# Mutating a nanobody against a DUF86 domain-containing protein

The target was a DUF86 domain-containing protein: MSDDCLYLIHILESIERIEDYTREGRDVFMNSPMAQDAVIRNFEIIGEAVKQIPVFLKEEHPDIPWRRIAGLRDVLIHQYMSVDLEAVWAITGEDLPEFKRAVAEILAGLQGR

The starting nanobody, numbered sequentially along its chain, was: QVQLVESGGGMVQPGGSLRLSCAASGFMFHLYGMSWVRRAPGKGPEWVSTINPITLETSYADSVKGRFTISRDNAKNTLYLQMNSLKPEDTALYYCATEKEIGSGILEHWGQGTQVTVSS

This is the structural model for those sequences.
């Protein structure tokens, strides 16, 4: 139980870092290799941490593509030179908020009883 | 809930072109590898093409290489198949589908399909 909470907290922290690195918008992100690398690194961290979440918690949230989020890490590590930055940006703007909400809900359920 | 709706099919003469579209909704499209699959009359499903959601790398069945081009527009949640130099053998019901895992070749969610008919 407490280990599951720690992984969820780490995921939320990594999401918040991505939000910080992208706060100045698309044009700033696309012109900042440092922000690009930092965002990609935090997606790798998220993907690894998702692998540690128990299956029964993932099954309670079937609208979240847990396997594909975990698989994102493998693509980013093994195909780094081929990564499309527009695809990364789209995930930060379109998918990340919904994922953050789901993780926060799971964590609240575990902590709040 | 996952919804995939194909369109753009129709009748065309040999040598003609068509562009298929697949409108996606109800899921995080940007994280999914997407494929086109076709089913000719009296035959089982045949994989046509796949596009990676992160690298945009594309792959094609040998029977369509050089004639078909898969693409995606993540801003519009839409998958496309540009089909050129169409042959009677391309006659089939064309489906878009999501990959279960990126690069797996195992398909999870399917649309209803759009009919492509190539004949004189």
């Amino acid at each position: 139980m407490s280990d599951d909470c720690l992984y969820l907290i780490h995921i939320l922290e990594s999401i918040e870092r991505i939000e910080d690195y992208t706060r100045e918008g698309r044009d700033v992100f696309m012109n900042s290799p440092m922000a690009q690398d930092a965002v990609i690194r935090n997606f790798e961290i998220i993907g690894e941490a998702v692998k540690q979440i128990p299956v029964f918690l993932k099954e309670e949230h079937p609208d979240i593509p847990w396997r594909r989020i975990a698989g994102l890490r493998d693509v980013l590590i093994h195909q780094y030179m081929s990564v499309d930055l527009e695809a990364v940006w789209a995930i930060t703007g379109e998918d990340l908020p919904e994922f953050k909400r789901a993780v926060a809900e799971i964590l609240a359920g575990l902590q709040g009883r | 809930q996952v919804q995939l709706v194909e369109s753009g099919g129709g009748m065309v003469q040999p040598g003609g072109s068509l562009r298929l579209s697949c409108a996606a909704s109800g899921f995080m499209f940007h994280l999914y590898g997407m494929s086109w699959v076709r089913r000719a009359p009296g035959k089982g499903p045949e994989w046509v093409s796949t596009i990676n959601p992160i690298t945009l790398e594309t792959s094609y069945a040998d029977s369509v290489k050089g004639r078909f081009t898969i693409s995606r527009d993540n801003a519009k949640n839409t998958l496309y198949l540009q089909m050129n130099s169409l042959k009677p053998e391309d006659t089939a019901l064309y489906y878009c589908a999501t990959e279960k895992e990126i690069g797996s070749g195992i398909l999870e969610h399917w649309g209803q399909g759009t009919q492509v008919t190539v004949s004189s």

All structures and outcomes here were computed, and none was measured experimentally.

1. M28E, T55Y and K100Q together were predicted to be detrimental to binding relative to the starting nanobody, which remained the working design. Binder M28 had rested against target P65, D95, E98 and F99, T55 against target Q79 and S82, and K100 beside target R67 and R68. The variant could not be placed reliably. Glutamate beside acidic residues and a bulky ring at 55 were both plausible liabilities, but neither was isolated.

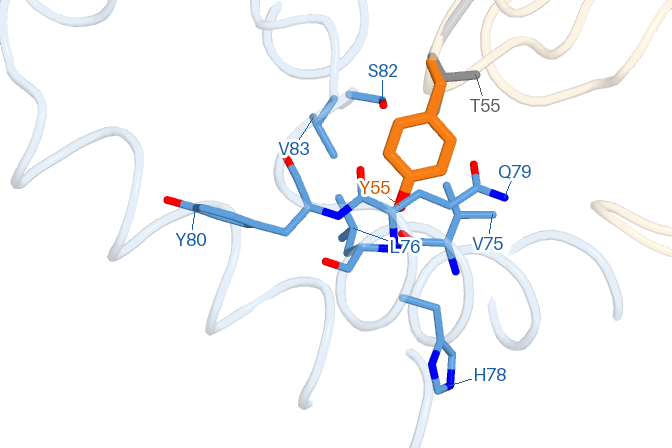
T55Y laid onto the earlier design's pose near target Q79 and S82, with the old side chain gray, the new one orange and target residues blue. Throughout, dashed lines are the polar contacts of just the one model drawn; only those that persist from model to model count as bonds in the text.

2. In the H30R, P53T and I54F variant, predicted recognition of the target was poorer. Binder H30 had hydrogen-bonded to target D95, P53 had grazed target A87, and I54 had sat against target L72, V75 and V83. No dependable complex emerged. Phenylalanine may have fitted that aliphatic patch less well than isoleucine, though either accompanying mutation could have been responsible.

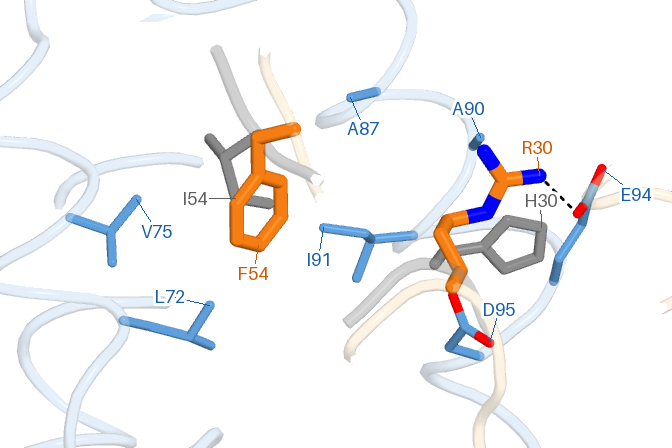
I54F and H30R, with target L72, V75, E94 and D95.

3. Upon T55V and E101D, the complex was predicted to form more readily, and this became the working design. Binder V55 kept threonine's contacts with target Q79 and S82, while the shorter D101 retained the salt bridge to target R67 but lost the packing. Binder H30 gained a hydrogen bond to target E94, and both H30 and I54 reached target I91, with I54 leaving target V75 and V83. Exchanging a hydroxyl for a methyl perhaps made position 55 easier to bury, but the credit belonged to the pair.

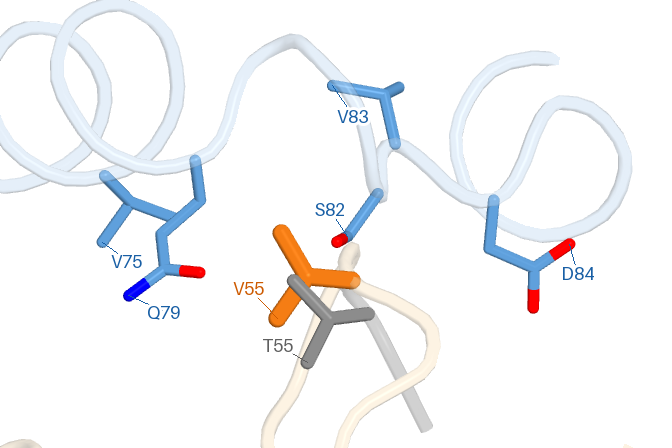
T55V, with target Q79, S82 and V83.

4. Carrying L31Y, the binder was severely impaired in predicted binding compared with the working design. L31, in CDR1, had lain against target R68 and I91, and with tyrosine there was no trustworthy placement. Leucine suits an isoleucine neighbour and the aliphatic stem of an arginine, and the site probably lacked room for a long, rigid phenol.

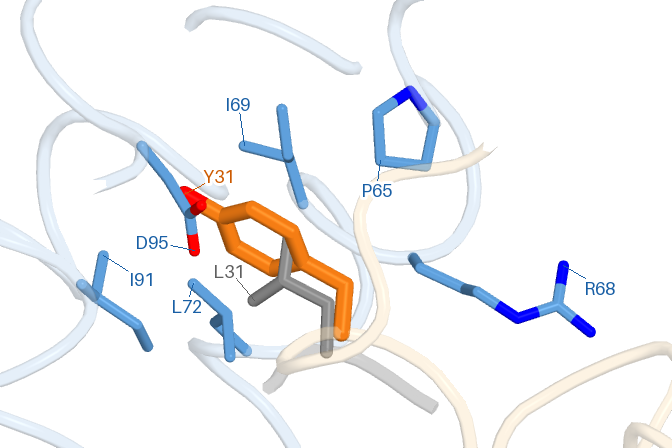
L31Y, with target R68, L72 and I91.

5. L31F with V55D was expected to be strongly detrimental to binding. The mutations replaced the binder's leucine against target R68 and I91 and its valine against target Q79 and S82, leaving the binding mode uncertain. A ring at 31 echoed the tyrosine result, but partly burying a carboxylate at 55 could have been just as costly.

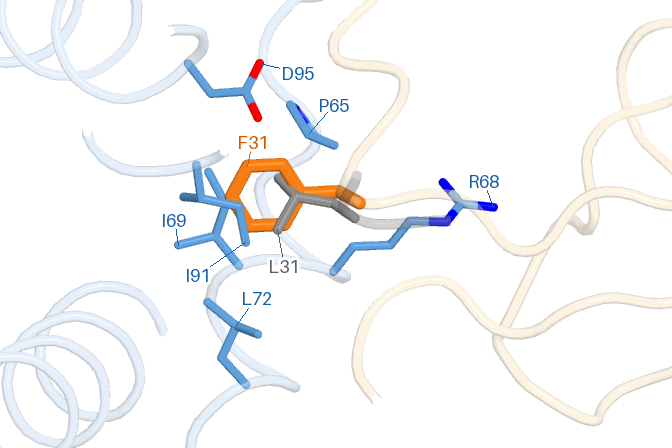
L31F, with target P65, R68 and I91.

6. In the H30T, L56R and I102A variant, modelled recognition was better, and all three were carried forward. Binder T30 gave up histidine's hydrogen bonds to target E94 and D95 and settled against target A87 and I91. R56 preserved leucine's main-chain hydrogen bond with target S82 and contact with target D84, adding a hydrogen bond to the backbone of target V83. A102 lost a marginal contact with target V75, which binder I54 regained. The arginine's extra bond was an attractive explanation, although its contribution was not separated.

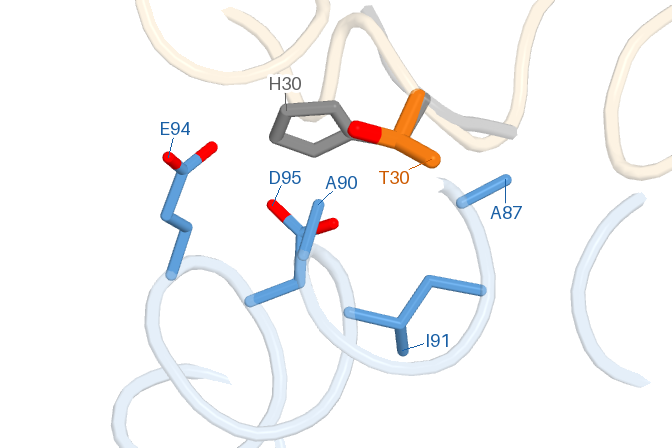
H30T, with target A87, I91, E94 and D95.

7. Upon V55F, the complex was predicted to form far less readily. Valine had held this part of CDR2 against target Q79 and S82, whereas the phenylalanine variant found no convincing orientation. Both residues are nonpolar, so size or shape was the likely problem, with the ring unable to fit where a compact, branched side chain had.

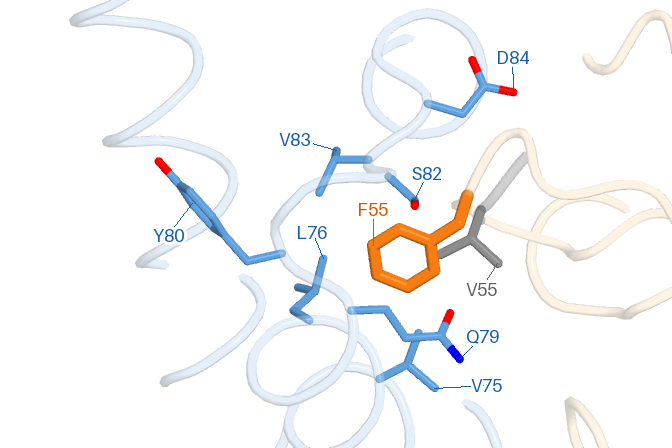
V55F, with target V75, Q79 and S82.

8. Carrying E99Q, the binder was essentially unchanged in predicted binding, and the working design kept its glutamate. Either residue at this CDR3 position hydrogen-bonded to target R68 through its own backbone. Such a bond does not require a charged side chain, which probably explained the tolerance in this background.

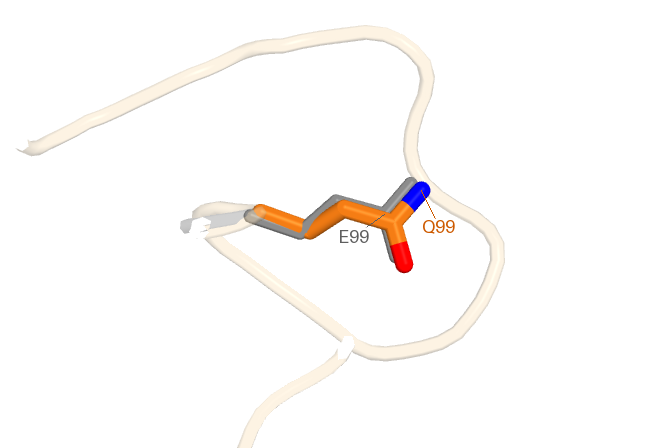
E99Q, with no target residue near enough to be drawn.

9. K100D was predicted to benefit binding and joined the working design. Aspartate made the same backbone hydrogen bond to target R68 as lysine, so its direct contacts did not explain the gain. Longer-range electrostatics offered a reasonable guess, since a positive charge near target R67 and R68 had become a negative one.

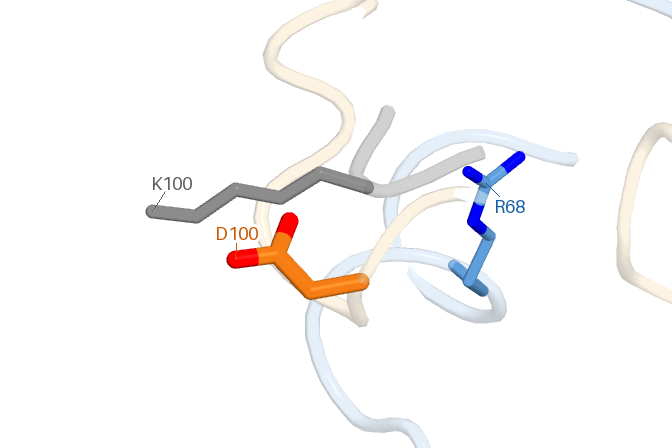
K100D, with target R68.

10. In the D100Q variant, computed recognition of the target was poorer. The binder's backbone hydrogen bond to target R68 again survived. With aspartate now preferred to both lysine and neutral glutamine, the negative charge itself seemed useful here, beyond simply relieving repulsion from the lysine.

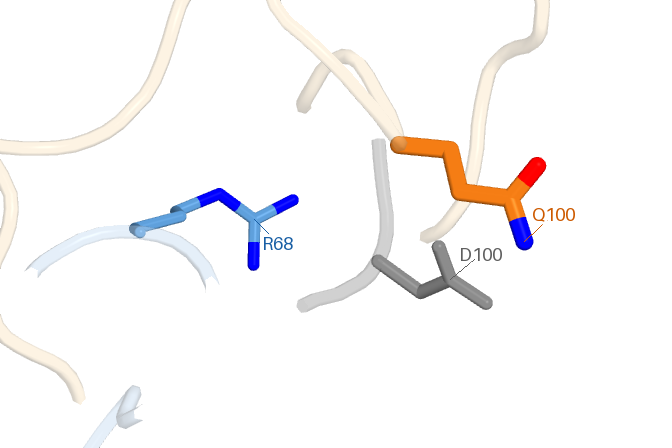
D100Q, with target R68.

11. Upon M28F, R56G and A102G, the complex was expected to form less readily. Binder F28 kept methionine's contacts with target P65, D95 and E98 and added target I64 and F99, while position 102 still only brushed target R67. G56, however, lost all of arginine's hold on target S82, V83 and D84. That loss, or the flexibility of two new glycines, may have outweighed anything the ring offered.

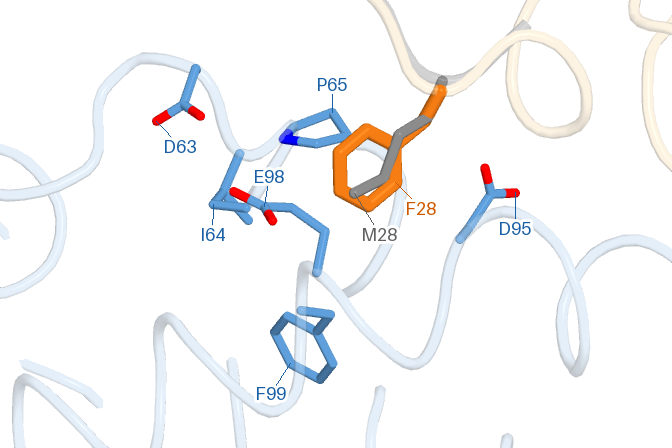
M28F, with target I64, P65, D95, E98 and F99.

12. Carrying L31I, G33Y and E99Q, the binder was impaired in modelled binding. I31 touched target P65, R68 and L72 as well as I91, and Y33 only skimmed target R68 and V75. Binder N52 gained a hydrogen bond to target Q79 and V55 reached target V75 and V83, while M28 left target E98. Binder E99 had by now formed a salt bridge with target R68, and glutamine kept no stable contact. A previously neutral mutation may therefore have become costly, though the other two could also have contributed.

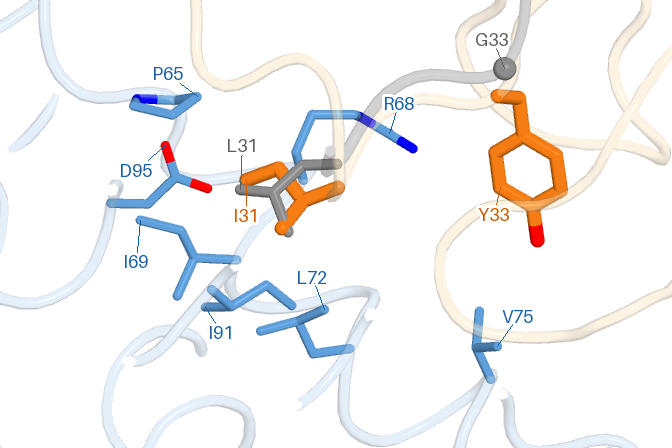
L31I and G33Y, with target R68, L72, V75 and I91.

13. D101L was predicted to be detrimental to binding. Aspartate had made only glancing contact with target R67 and R68. Leucine lay against target R68 and G71, but the neighbouring binder D100 lost its backbone hydrogen bond to R68. The new packing apparently did not repay the loss of that bond and of a negative charge near the arginines.

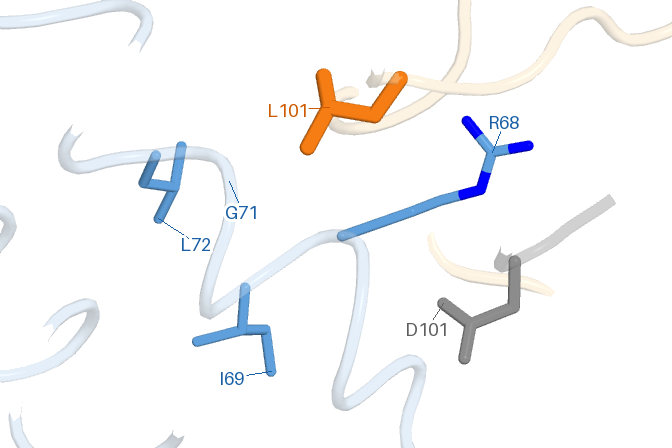
D101L, with the old binder laid onto the new pose near target R68 and G71.

14. In the E57T and E99S variant, predicted recognition was poorer. Binder position 57 stayed peripheral, losing a faint contact with target Q79 and keeping one with target S82. S99 made a backbone hydrogen bond to target R68 in place of glutamate's salt bridge, and binder D100 lost its own bond to that arginine. Weaker engagement of R68 seemed the likelier cause, although E57T could not be excluded.

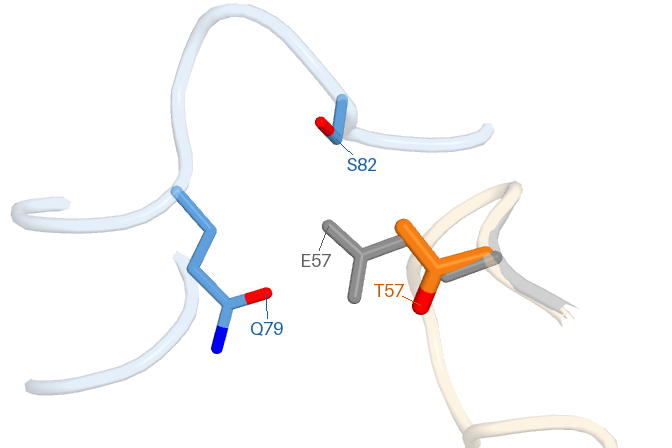
E57T, with target Q79 and S82.

15. Upon T30I and Y32W, the modelled complex formed much less readily. Binder T30 had fitted against target A87 and I91, and Y32 against target P65 and R68. The variant's position was too uncertain for new contacts to be read. Both mutations added bulk around binder L31, so crowding of CDR1 was plausible, with no way to divide the blame.

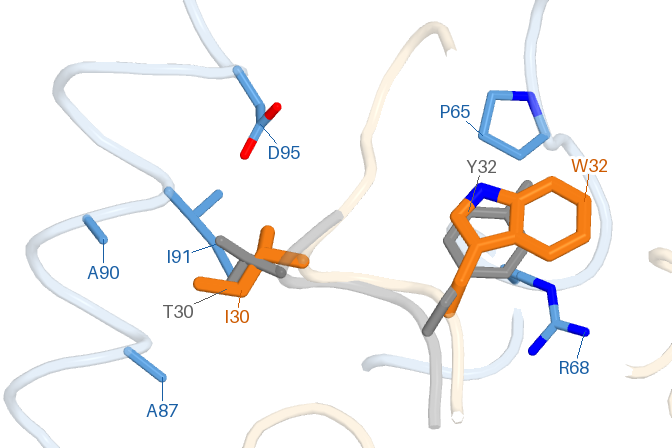
T30I and Y32W, with target P65, R68, A87 and I91.

16. Carrying L31D, the binder was greatly impaired in predicted binding. Leucine had made a hydrophobic contact with target I91, and aspartate yielded no credible arrangement of the complex. A carboxylate there would presumably have had to shed water against a nonpolar surface. Together with L31Y, this suggested that the site was sensitive to polarity as well as size.

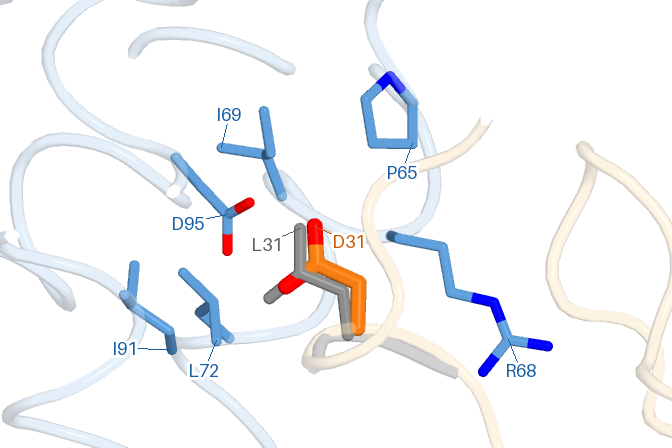
L31D laid onto the earlier design's pose, with target R68, I91 and D95.

17. P53A was computed to be beneficial for binding and was taken into the working design. Proline and alanine at this CDR2 position both made only slight contact with target R68, so the contacts gave no explanation. Removing the proline ring may have let the loop present binder residues 54 to 56 more comfortably.

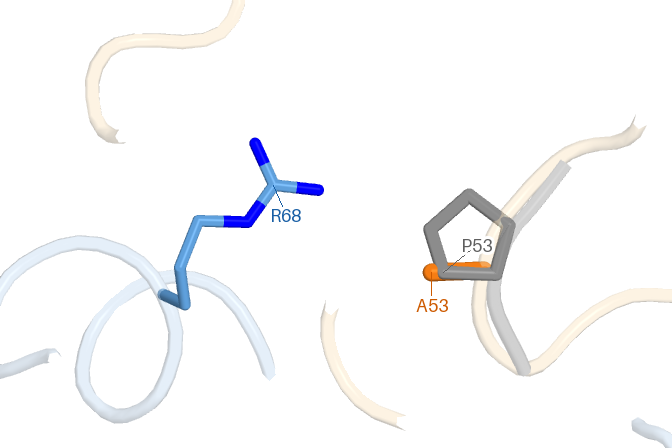
P53A, with target R68.

18. In the V55N variant, predicted recognition was much poorer. Binder N55 still lay against target S82 and exchanged valine's packing against target Q79 for a hydrogen bond. That bond probably failed to cover the cost of desolvating an amide and losing valine's fit. Alongside V55F, this pointed to a site suited to something both small and nonpolar.

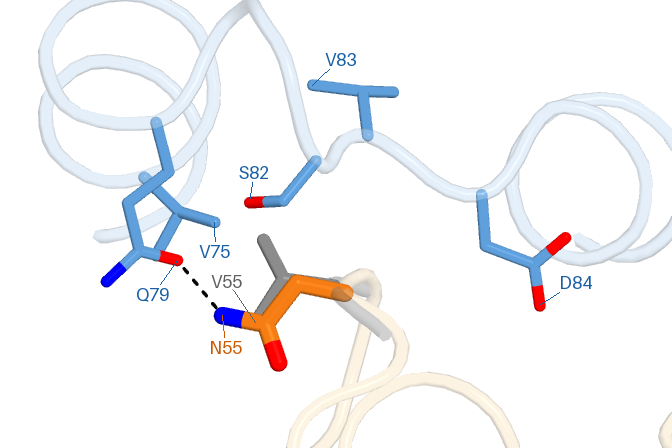
V55N, with target Q79 and S82.

19. Upon T30R and E99Q, the complex was expected to form far less readily. Binder R30 left target A87, extended along target A90 and I91, and formed salt bridges with target E94 and D95. Q99 lost the salt bridge and close packing with target R68, and binder I54 shifted from target V75 to I91. Exposed salt bridges often yield little, and these apparently did not offset the changes elsewhere, though neither mutation was tested alone in this background.

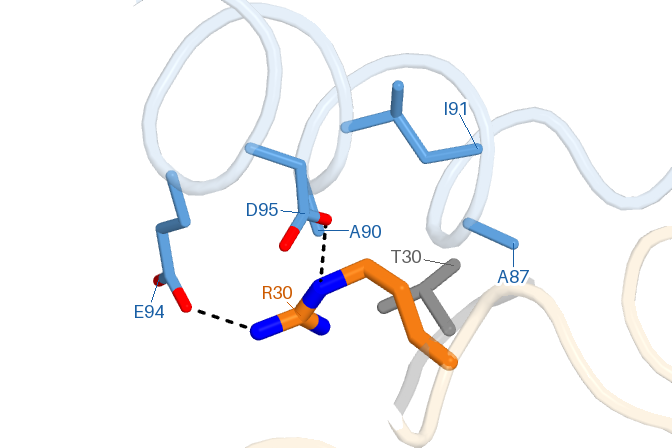
T30R, with target A90, I91, E94 and D95.

The best overall was design 17, which carried H30T, P53A, T55V, L56R, K100D, E101D and I102A. It was predicted to bind far better than the starting nanobody, through a confidently modelled interface.

Its sequence was: QVQLVESGGGMVQPGGSLRLSCAASGFMFTLYGMSWVRRAPGKGPEWVSTINAIVRETSYADSVKGRFTISRDNAKNTLYLQMNSLKPEDTALYYCATEDDAGSGILEHWGQGTQVTVSS

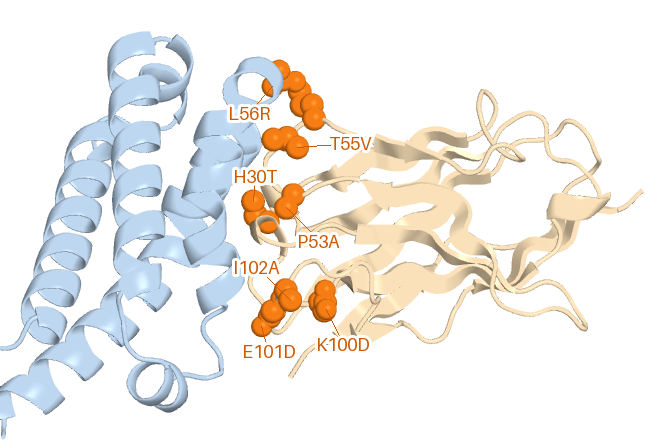
The final complex, with the target pale blue, the binder pale orange and side chains that differ from the start as orange spheres.

In CDR1, the predictions favored moderate side chains against the target's helical surface. Leucine at binder position 31, against target R68 and I91, was the clearest preference, with tyrosine and aspartate each strongly disfavored. Around it, binder T30 met target A87 and I91, M28 met target P65, D95 and E98, and Y32 met target P65 and R68, although those positions were only changed in combinations.

In CDR2, they favored alanine over proline at 53 and a compact, nonpolar valine at 55, against target Q79 and S82. Binder I54 covered target L72 and V75, and it and R56 hydrogen-bonded to the backbone of target residues 82 to 84. In CDR3, they favored acidic residues near target R67 and R68: aspartate at 100 and 101 and, less certainly, the salt-bridging glutamate at 99.

The changes to avoid, on these predictions, were aromatic or strongly polar side chains at binder positions 31 and 55 and removal of the negative charge at 100 or 101. Extra contacts alone were a poor guide, since several variants gained packing, hydrogen bonds or salt bridges and were still predicted to bind less well.